# Shaping a minibinder against a ribonuclease HI family protein

The target is a ribonuclease HI family protein from Seleniivibrio, or possibly one domain of it.

Target sequence: MPKIDIYTDGASRGNPGHAACGFAVYADGVEIYTGKKYLGQATNNFAEYTAVIEAAKNHIVRDVQELNFFLDSELVVKQMKGEYKVKHPNIIPLKQELDAVLAGKKVTFTHVPRAMNKTADRLANEAIDEALG

The binder is an 83-residue minibinder with three helices.

Starting design: MSEEEEREARRLLLRLALLYVRIKRELREQEGSSGASRRRLARQARELREFRREFRRNESQFFNPEFRRYARRLLERIERDFQ

Predicted starting complex, target first:
């Protein structure tokens, strides 16, 4: 099984504002799938969590047992790794859903600079633009 | 569609995606070559990109058994030729 790397991003035009998520899936560095979803009014952190959940539920990787996630939000990465406690009432249910979706899998979460997350960022913004168009 | 059919369809999609990855790697290893093997790999890469594009245009095809039969035949033909 090649190494499966997933880049995710949440975007919000305001905090809260028009929000969406985007993700790109790579196998051994080759893009094999992308996704995006408009979320309506939401915060940045809500969109970031939803991006990982949507990516993990996608048909291409749903049955893959080892997943490596990359996000450009250091806070969210630390929360997903269990290094920071999730306290916001709107995020607690998303953390619970994420844990359930990833149950039994070997997963990593890595913070990356925004410049290394351009595809996921573009997809999230495309989803907002398409919804507003 | 049953749970078993859905699981098999997901496996088929992943196998096609991974076959594309292997073909792309082989093409890079043959960079600068002009032989029949490189032309075959380039055609196969184009076929798999087209399949992905058609699937992405209408992902509900995941639930269409005719689409899955097409996908399975494509996978089997390319795997045979790849060897």
């Amino acid at each position: 099984m090649p190494k499966i790397d997933i880049y995710t991003d949440g975007a919000s035009r305001g905090n809260p504002g028009h929000a969406a998520c985007g993700f790109a899936v790579y196998a051994d560095g080759v893009e094999i799938y992308t996704g995006k979803k408009y979320l309506g009014q939401a915060t940045n952190n809500f969109a970031e969590y939803t991006a990982v959940i949507e990516a993990a539920k996608n048909h291409i990787v749903r049955d893959v047992q080892e997943l490596n996630f990359f996000l450009d939000s250091e806070l969210v990465v630390k929360q997903m790794k269990g290094e920071y406690k999730v306290k916001h009432p709107n995020i607690i249910p998303l953390k619970q859903e994420l844990d359930a979706v990833l149950a039994g899998k070997k997963v990593t979460f890595t913070h990356v600079p925004r410049a290394m997350n351009k595809t996921a960022d573009r997809l999230a913004n495309e989803a907002i633009d398409e919804a507003l168009g | 569609m049953s749970e078993e059919e859905e699981r098999e369809a997901r496996r088929l999609l992943l196998r096609l995606a991974l076959l594309y990855v292997r073909i792309k790697r082989e093409l890079r290893e043959q960079e600068g070559s002009s032989g029949a093997s490189r032309r075959r790999l380039a055609r196969q890469a184009r076929e798999l990109r087209e399949f992905r594009r058609e699937f992405r245009r209408n992902e509900s095809q995941f639930f269409n058994p005719e689409f899955r039969r097409y996908a399975r035949r494509l996978l089997e033909r390319i795997e045979r030729d790849f060897q």

The site on the target comprises a strand running from Val30 to Thr34, a neighbouring loop that includes His59, Ile60, Arg62 and Asp63, and the N-terminal Met1 and Pro2. Nothing here is measured in a lab: every structure and every effect comes from computational prediction.

Each step makes substitutions in the working design, the best binder so far, and is compared with it.

## Helix 3 and the contacts around the target's His59

Step 1. What does Arg69Asp do in helix 3?

Result: The substitution is predicted to be neutral and is not kept. Neither side chain touches the target steadily. Binder Phe67 and Tyr70 gain contacts with target His59, Ile32 and Tyr33, while binder Arg52 loses its hold on target Glu31 and Ile32. These changes may cancel out.

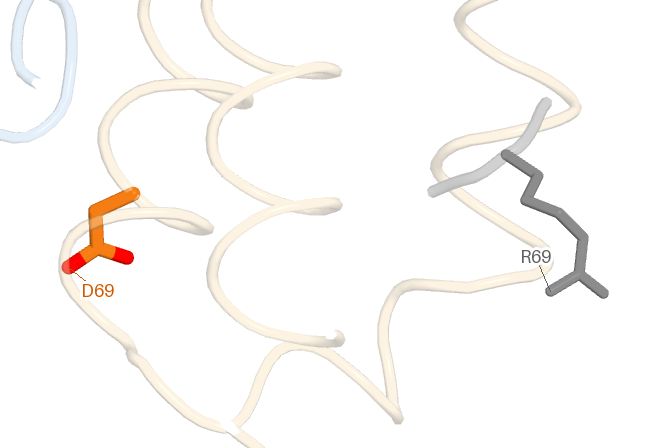
Arg69Asp, with the old binder laid onto the new pose and no target residue close enough to draw; close-ups show old side chains gray, new ones orange and target residues blue. The close-ups each come from a single predicted structure, whose polar contacts are dashed; the text counts only contacts that most of the models share.

Step 2. How do Glu6Trp, Leu13Phe and Leu14Glu in helix 1 fare with Phe62Arg in helix 2?

Result: The predicted effect is strongly negative, and the set is dropped. The variant cannot be placed reliably. It gives up Glu6's salt bridge to target Arg62 and Phe62's packing against target His59, and puts a charge near a hydrophobic patch at position 14. Any of these could contribute.

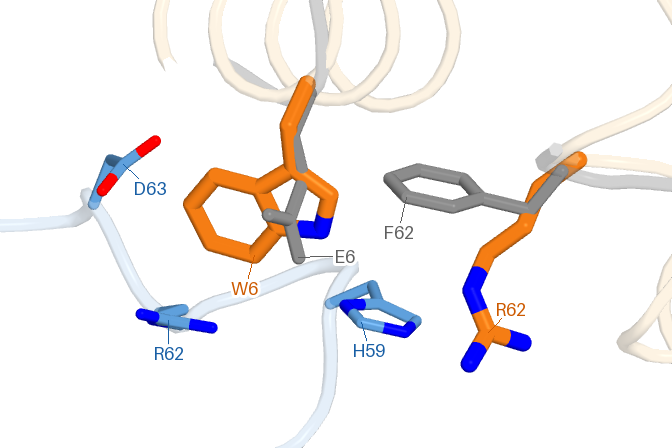
Glu6Trp and Phe62Arg, laid onto the earlier pose, with target His59, Arg62 and Asp63.

Step 3. What follows from Arg73Gln in helix 3?

Result: The modelled interface improves, making this the working design. Neither residue has a steady target contact, so the benefit seems indirect. Binder Arg10 now packs against target Asp63, and binder Arg52 and Phe55 against target Tyr33.

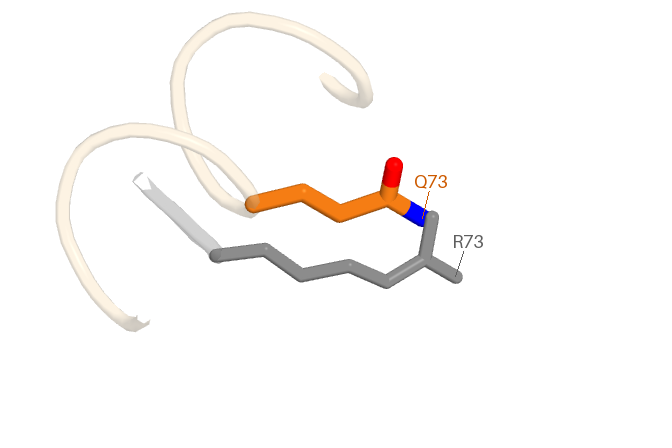
Arg73Gln, with no target residue near enough to draw.

Step 4. What about Arg52Leu, Arg56Gly and Phe62Ala in helix 2, plus Arg77Leu in helix 3?

Result: The set is predicted to be harmless but no help, and is left behind. All three helix 2 positions lose contact, giving up hydrogen bonds to the target strand and a salt bridge to its Glu31. The binder shifts, and helix 3 appears to compensate: Leu77 lies against target Glu31 and Ile32, while Glu66 and Phe67 reach target His59.

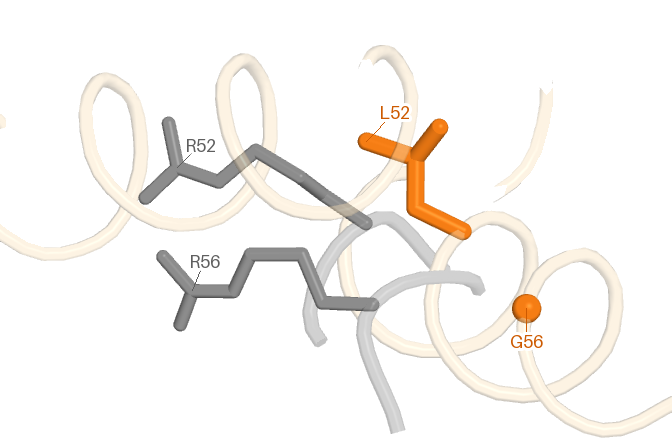
Arg52Leu and Arg56Gly, with the old binder laid onto the new pose and no target residue in range.

Step 5. What happens with Leu13Ile in helix 1?

Result: The variant is expected to be a much weaker binder and is rejected. Leu13 rests against target Ile60, whereas isoleucine leaves the binder without a dependable placement. Both are hydrophobic, but isoleucine branches closer to the backbone, which may fit poorly in this particular pose.

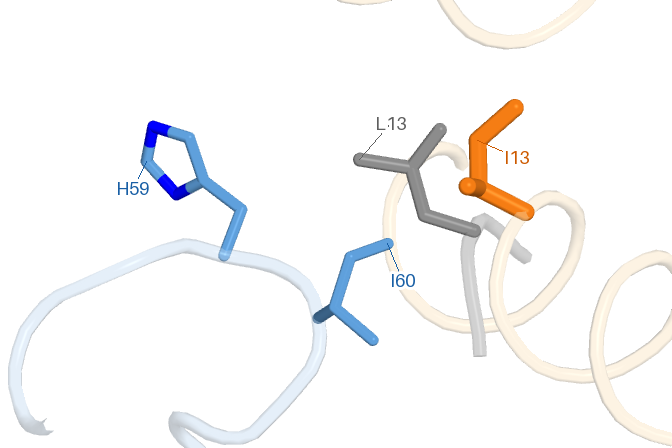
Leu13Ile beside target His59 and Ile60.

Step 6. What does Phe62Ala do by itself?

Result: It is predicted to be highly deleterious and is discarded. Alanine removes the ring that packs against target His59, and no convincing pose remains. Step 4 tolerates the same substitution, perhaps because helix 3 covers His59 there.

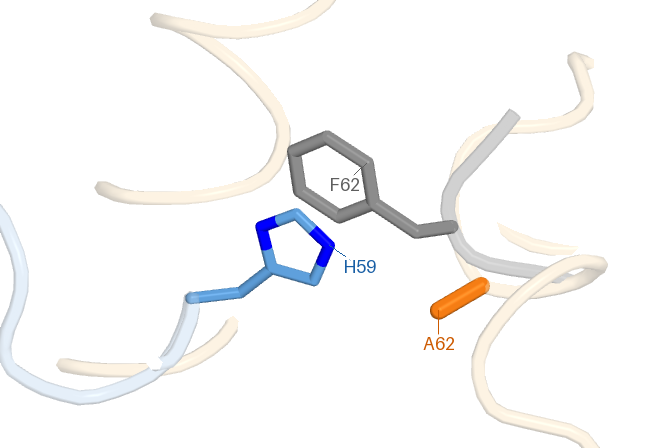
Phe62Ala, laid onto the earlier pose, with target His59.

## Along the target's strand

Step 7. How does Val21Ala in helix 1 fare?

Result: The predicted effect is positive, and Ala21 joins Gln73 in the working design. Alanine still touches target Val30, and binder Lys24 now does too. Binder Arg56 gains a hydrogen bond to the backbone of target Thr34, although Arg52 and Phe55 leave target Tyr33. The smaller side chain may let the helix settle closer to the strand.

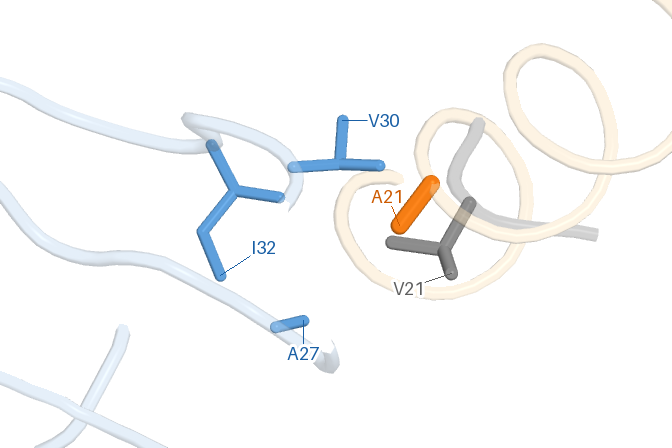
Val21Ala with target Ala27, Val30 and Ile32.

Step 8. What comes of Leu14Gln, Ala17Trp, Tyr20Trp and Lys24His, all in helix 1?

Result: The modelled interface deteriorates sharply, so none is kept. Trp17 reaches target Ile60 as well as Ile32, and Trp20 trades target Val30 for Ile32 and a hydrogen bond to the Glu31 backbone. His24 stays on target Val30, but Gln14 loses leucine's packing against target Val64. Two bulky rings may crowd this face, though their effect cannot be separated from the rest.

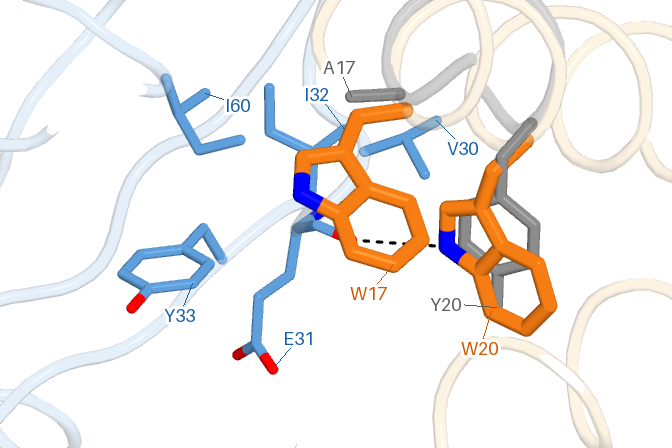
Ala17Trp and Tyr20Trp with target Val30 to Tyr33 and Ile60.

Step 9. What does Arg69Asp do now that Ala21 and Gln73 are present?

Result: Here it is predicted to be harmful and is set aside. Position 69 still has no steady contact. Binder Phe67 and Tyr70 again approach the target, but Arg10 loses packing on target Asp63, and Arg56 loses target Tyr33 and the Thr34 backbone. The trade seems less favorable in this setting.

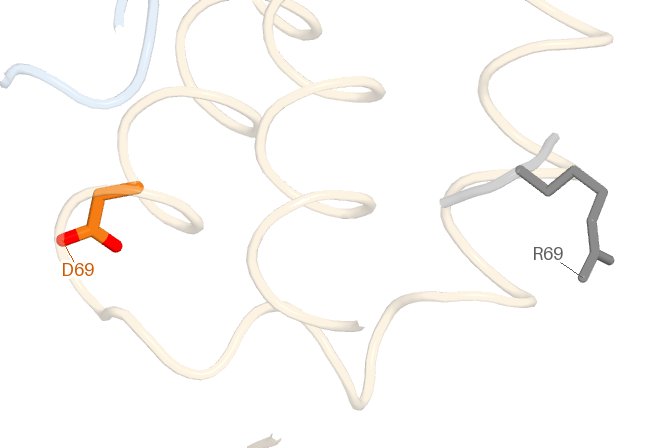
Arg69Asp, with the old binder laid onto the new pose and no target residue within drawing range.

## The target's loop and N-terminus

Step 10. How do Glu6Asp, Arg10Lys and Tyr20Glu in helix 1 combine with Arg56Lys in helix 2?

Result: A far weaker binder is expected, and the working design stands. The variant finds no reliable pose. Arg10 normally lies along target His59, Arg62 and Asp63, forming a salt bridge with the last, and Arg56 hydrogen-bonds to target Thr34. Lysine keeps the charge but lacks arginine's flat, hydrogen-bonding tip. Glu20 also puts a charge where a ring meets target Val30, so the cause is unresolved.

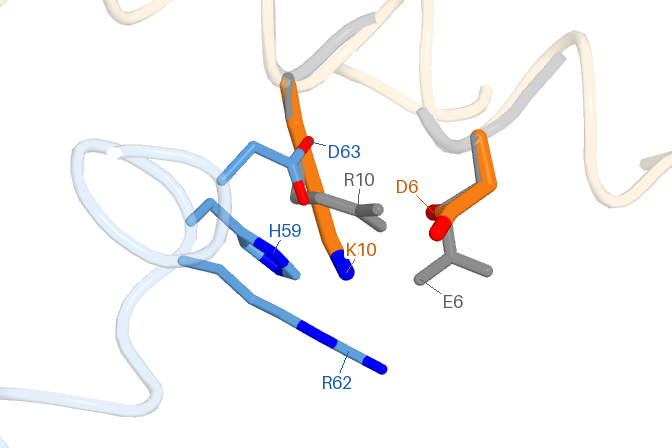
Arg10Lys and Glu6Asp, laid onto the earlier pose, with target His59, Arg62 and Asp63.

Step 11. What about Arg10Gly and Leu13Gln in helix 1, with Arg52Glu and Phe62Tyr in helix 2?

Result: Together they are predicted to be very harmful and are dropped. Gly10 only grazes the target loop, although Gln13 still meets target Ile60. Tyr62 leaves target His59, and Glu52 loses the salt bridge to target Glu31, whose charge it now shares. New loop contacts from binder Glu3 and Arg11 apparently cannot compensate.

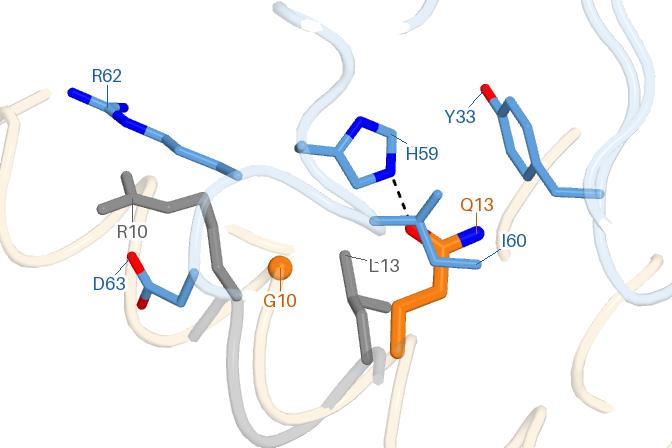
Arg10Gly and Leu13Gln with target Tyr33, His59, Ile60, Arg62 and Asp63.

Step 12. What is the effect of Arg10His alone?

Result: The predicted effect is negative, so Arg10 stays. Histidine packs against and hydrogen-bonds to target His59 and Arg62, and avoids placing a full positive charge beside Arg62. However, it loses target Asp63 entirely. Arginine's reach and salt bridge seem to outweigh that repulsion.

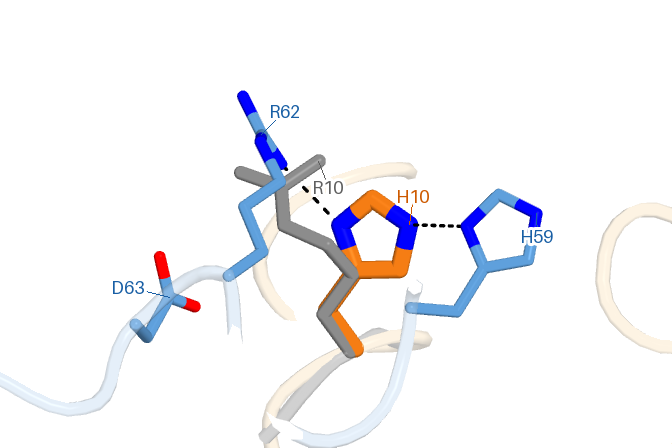
Arg10His with target His59, Arg62 and Asp63.

Step 13. How do Leu18Glu and Arg25Glu in helix 1 fare with Phe55Tyr and Glu59Asn in helix 2?

Result: The set is predicted to be severely deleterious and is rejected. No trustworthy pose emerges. Glu18 replaces a hydrophobic contact with target Met1 and Pro2, and Glu25 turns a salt bridge to target Asp28 into possible repulsion. Binder Glu59's hydrogen bond to target Tyr33 is also at stake, so no single cause stands out.

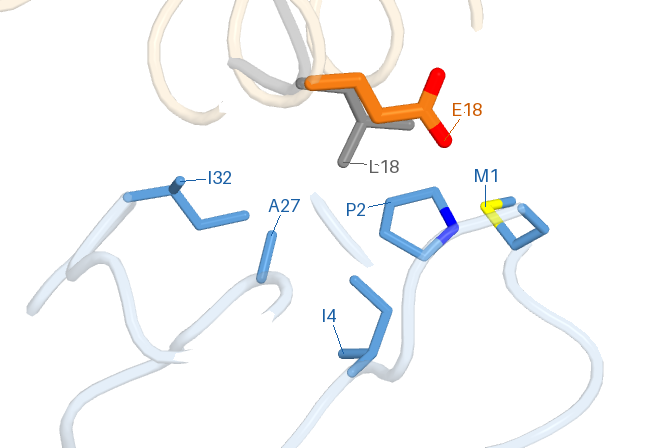
Leu18Glu, laid onto the earlier pose, with target Met1, Pro2, Ile4, Ala27 and Ile32.

Step 14. What follows from Arg10Asn, Leu13Asn and Leu18Ile in helix 1, plus Arg56Lys in helix 2?

Result: The modelled interface deteriorates greatly, and the set is not adopted. Asn10 offers target Asp63 a hydrogen bond in place of a salt bridge, and Asn13 swaps packing on target Ile60 for a hydrogen bond to His59. Ile18 loses target Met1, and Lys56 keeps only its bond to the target Thr34 backbone. Binder Tyr20 and Phe62 also lose packing, which the new polar contacts seem unable to replace.

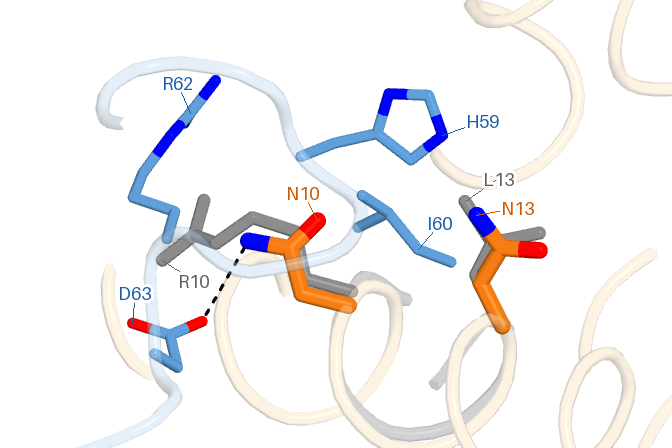
Arg10Asn and Leu13Asn with target His59, Ile60, Arg62 and Asp63.

## The binder's helices across strand and loop

Step 15. What happens with Arg52Leu in helix 2, Asn64Asp in the following loop, and Arg69Asp and Tyr70Ile in helix 3?

Result: The combination is predicted to be beneficial and becomes the working design. The binder shifts: Leu52 lacks arginine's strand contacts, Arg56 loses contacts there too, and Leu13 slips from target Ile60. Three previously idle positions engage. Asp64 hydrogen-bonds to target His59, Asp69 to target Tyr33, and Ile70 nestles against target Tyr33, His59 and Ile60. Binder Glu66 adds hydrogen bonds to target Asn58 and the His59 backbone. Helix 3 appears to take over from helix 2, with credit belonging to the whole set.

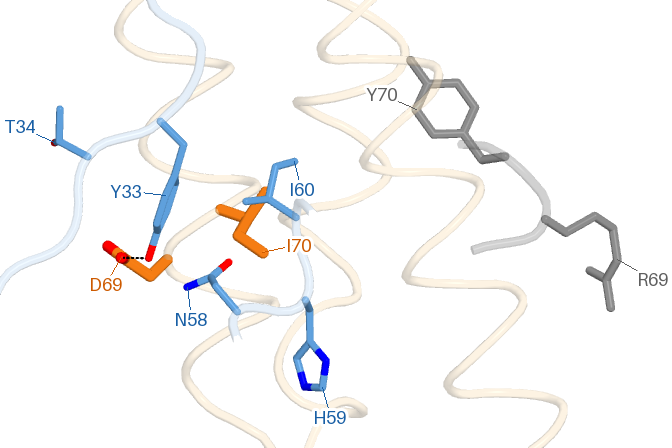
Tyr70Ile and Arg69Asp, with the old binder laid onto the new pose, beside target Tyr33, Thr34, Asn58, His59 and Ile60.

Step 16. How do Arg11Leu and Leu13Ile in helix 1 fare with Arg49Lys in helix 2 and Glu76Val in helix 3?

Result: This variant is expected to be a stronger binder, and all four are carried forward. Leu11 packs against target Asp63, which arginine only brushes, and binder Ala17 gains target Ile60. Positions 13, 49 and 76 make no steady contact, and the source of the gain is uncertain. Ile13 may be tolerated here, unlike in step 5, because the shifted pose depends less on that position.

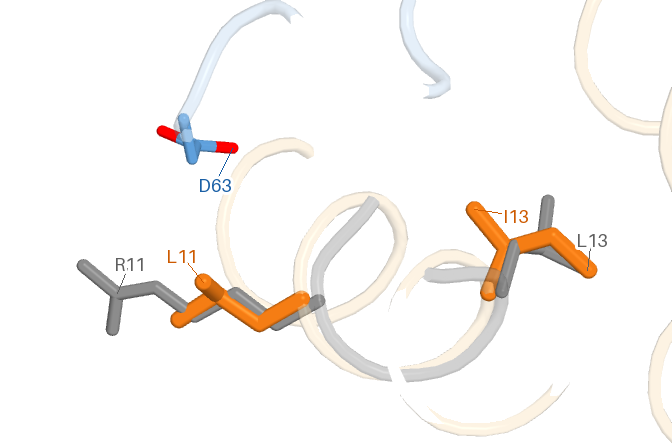
Arg11Leu and Leu13Ile with target Asp63.

Step 17. What comes of Arg7Lys, Arg10Pro, Leu18Gln and Arg25Tyr in helix 1?

Result: The predicted effect is heavily negative, leaving the working design unchanged. Positions 7 and 10 both lose their salt bridges to target Asp63, and proline may also distort the helix. Gln18 keeps target Pro2 but loses Met1, while position 25 remains marginal. The lost charge pairs are a plausible, unisolated cause.

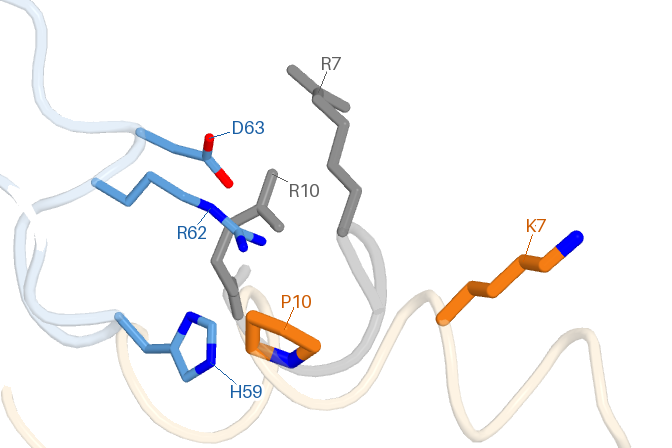
Arg10Pro and Arg7Lys with target His59, Arg62 and Asp63.

Step 18. What does Ala17Gly do in helix 1?

Result: It is predicted to be neutral, and alanine is retained. Without the methyl group that meets target Ile32 and Ile60, glycine only skims Ile32. Binder Ile13 now reaches target Ile60, perhaps offsetting the loss.

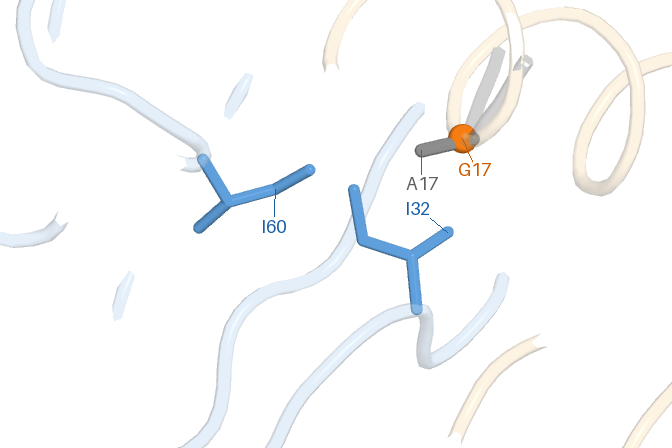
Ala17Gly with target Ile32 and Ile60.

## What this target wants from a binder

The best design is that of step 16, combining the substitutions of steps 3, 7, 15 and 16. Its interface is confidently modelled and predicted to be far better than the starting one.

Final design: MSEEEEREARLLILRLALLYARIKRELREQEGSSGASRRRLARQARELKEFLREFRRNESQFFDPEFRDIARQLLVRIERDFQ

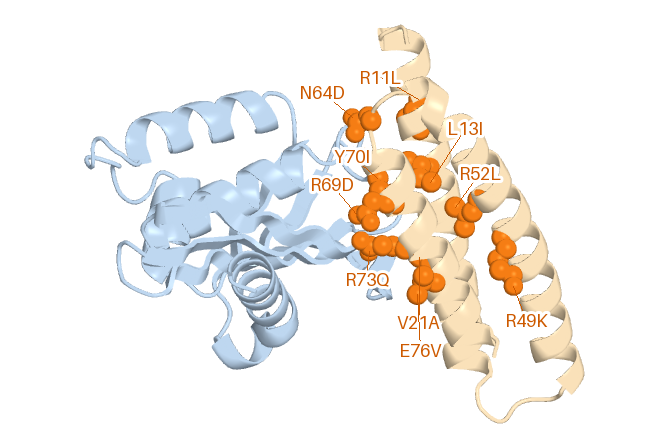
The whole final complex, with the target pale blue, the binder pale orange and side chains that differ from the start as orange spheres.

At the target's charged loop, the predictions favor long, complementary side chains on helix 1. Binder Arg7 and Arg10 pair with target Asp63, and Glu6 with target Arg62. Arg10 has the best support, since every variant replacing it fares worse, including one with histidine as its only change.

Further along helix 1, they favor hydrophobic contact: Leu14 on target Val64, Leu18 on target Met1 and Pro2, and Tyr20 on target Val30. Small residues suit positions 17 and 21, which face target Ile32 and Val30.

The favored pose also lays helix 3 across the site. Hydrophobic Phe67, Ile70 and Leu74 together cover target His59, Ile60, Tyr33 and Ile32. Around them, binder Asp64, Glu66, Asp69 and Gln73 hydrogen-bond to target His59, Asn58, Tyr33 and Thr34, and binder Arg77 forms a salt bridge with target Glu31.

The predictions discourage losing the salt bridges to target Asp63 or uncovering target His59 without a replacement contact. On evidence from combined substitutions only, they also discourage polar residues at binder positions 14 and 18 and paired tryptophans at 17 and 20. Arg69Asp, Leu13Ile and Phe62Ala each fare differently in different company, so each is best judged within its own pose.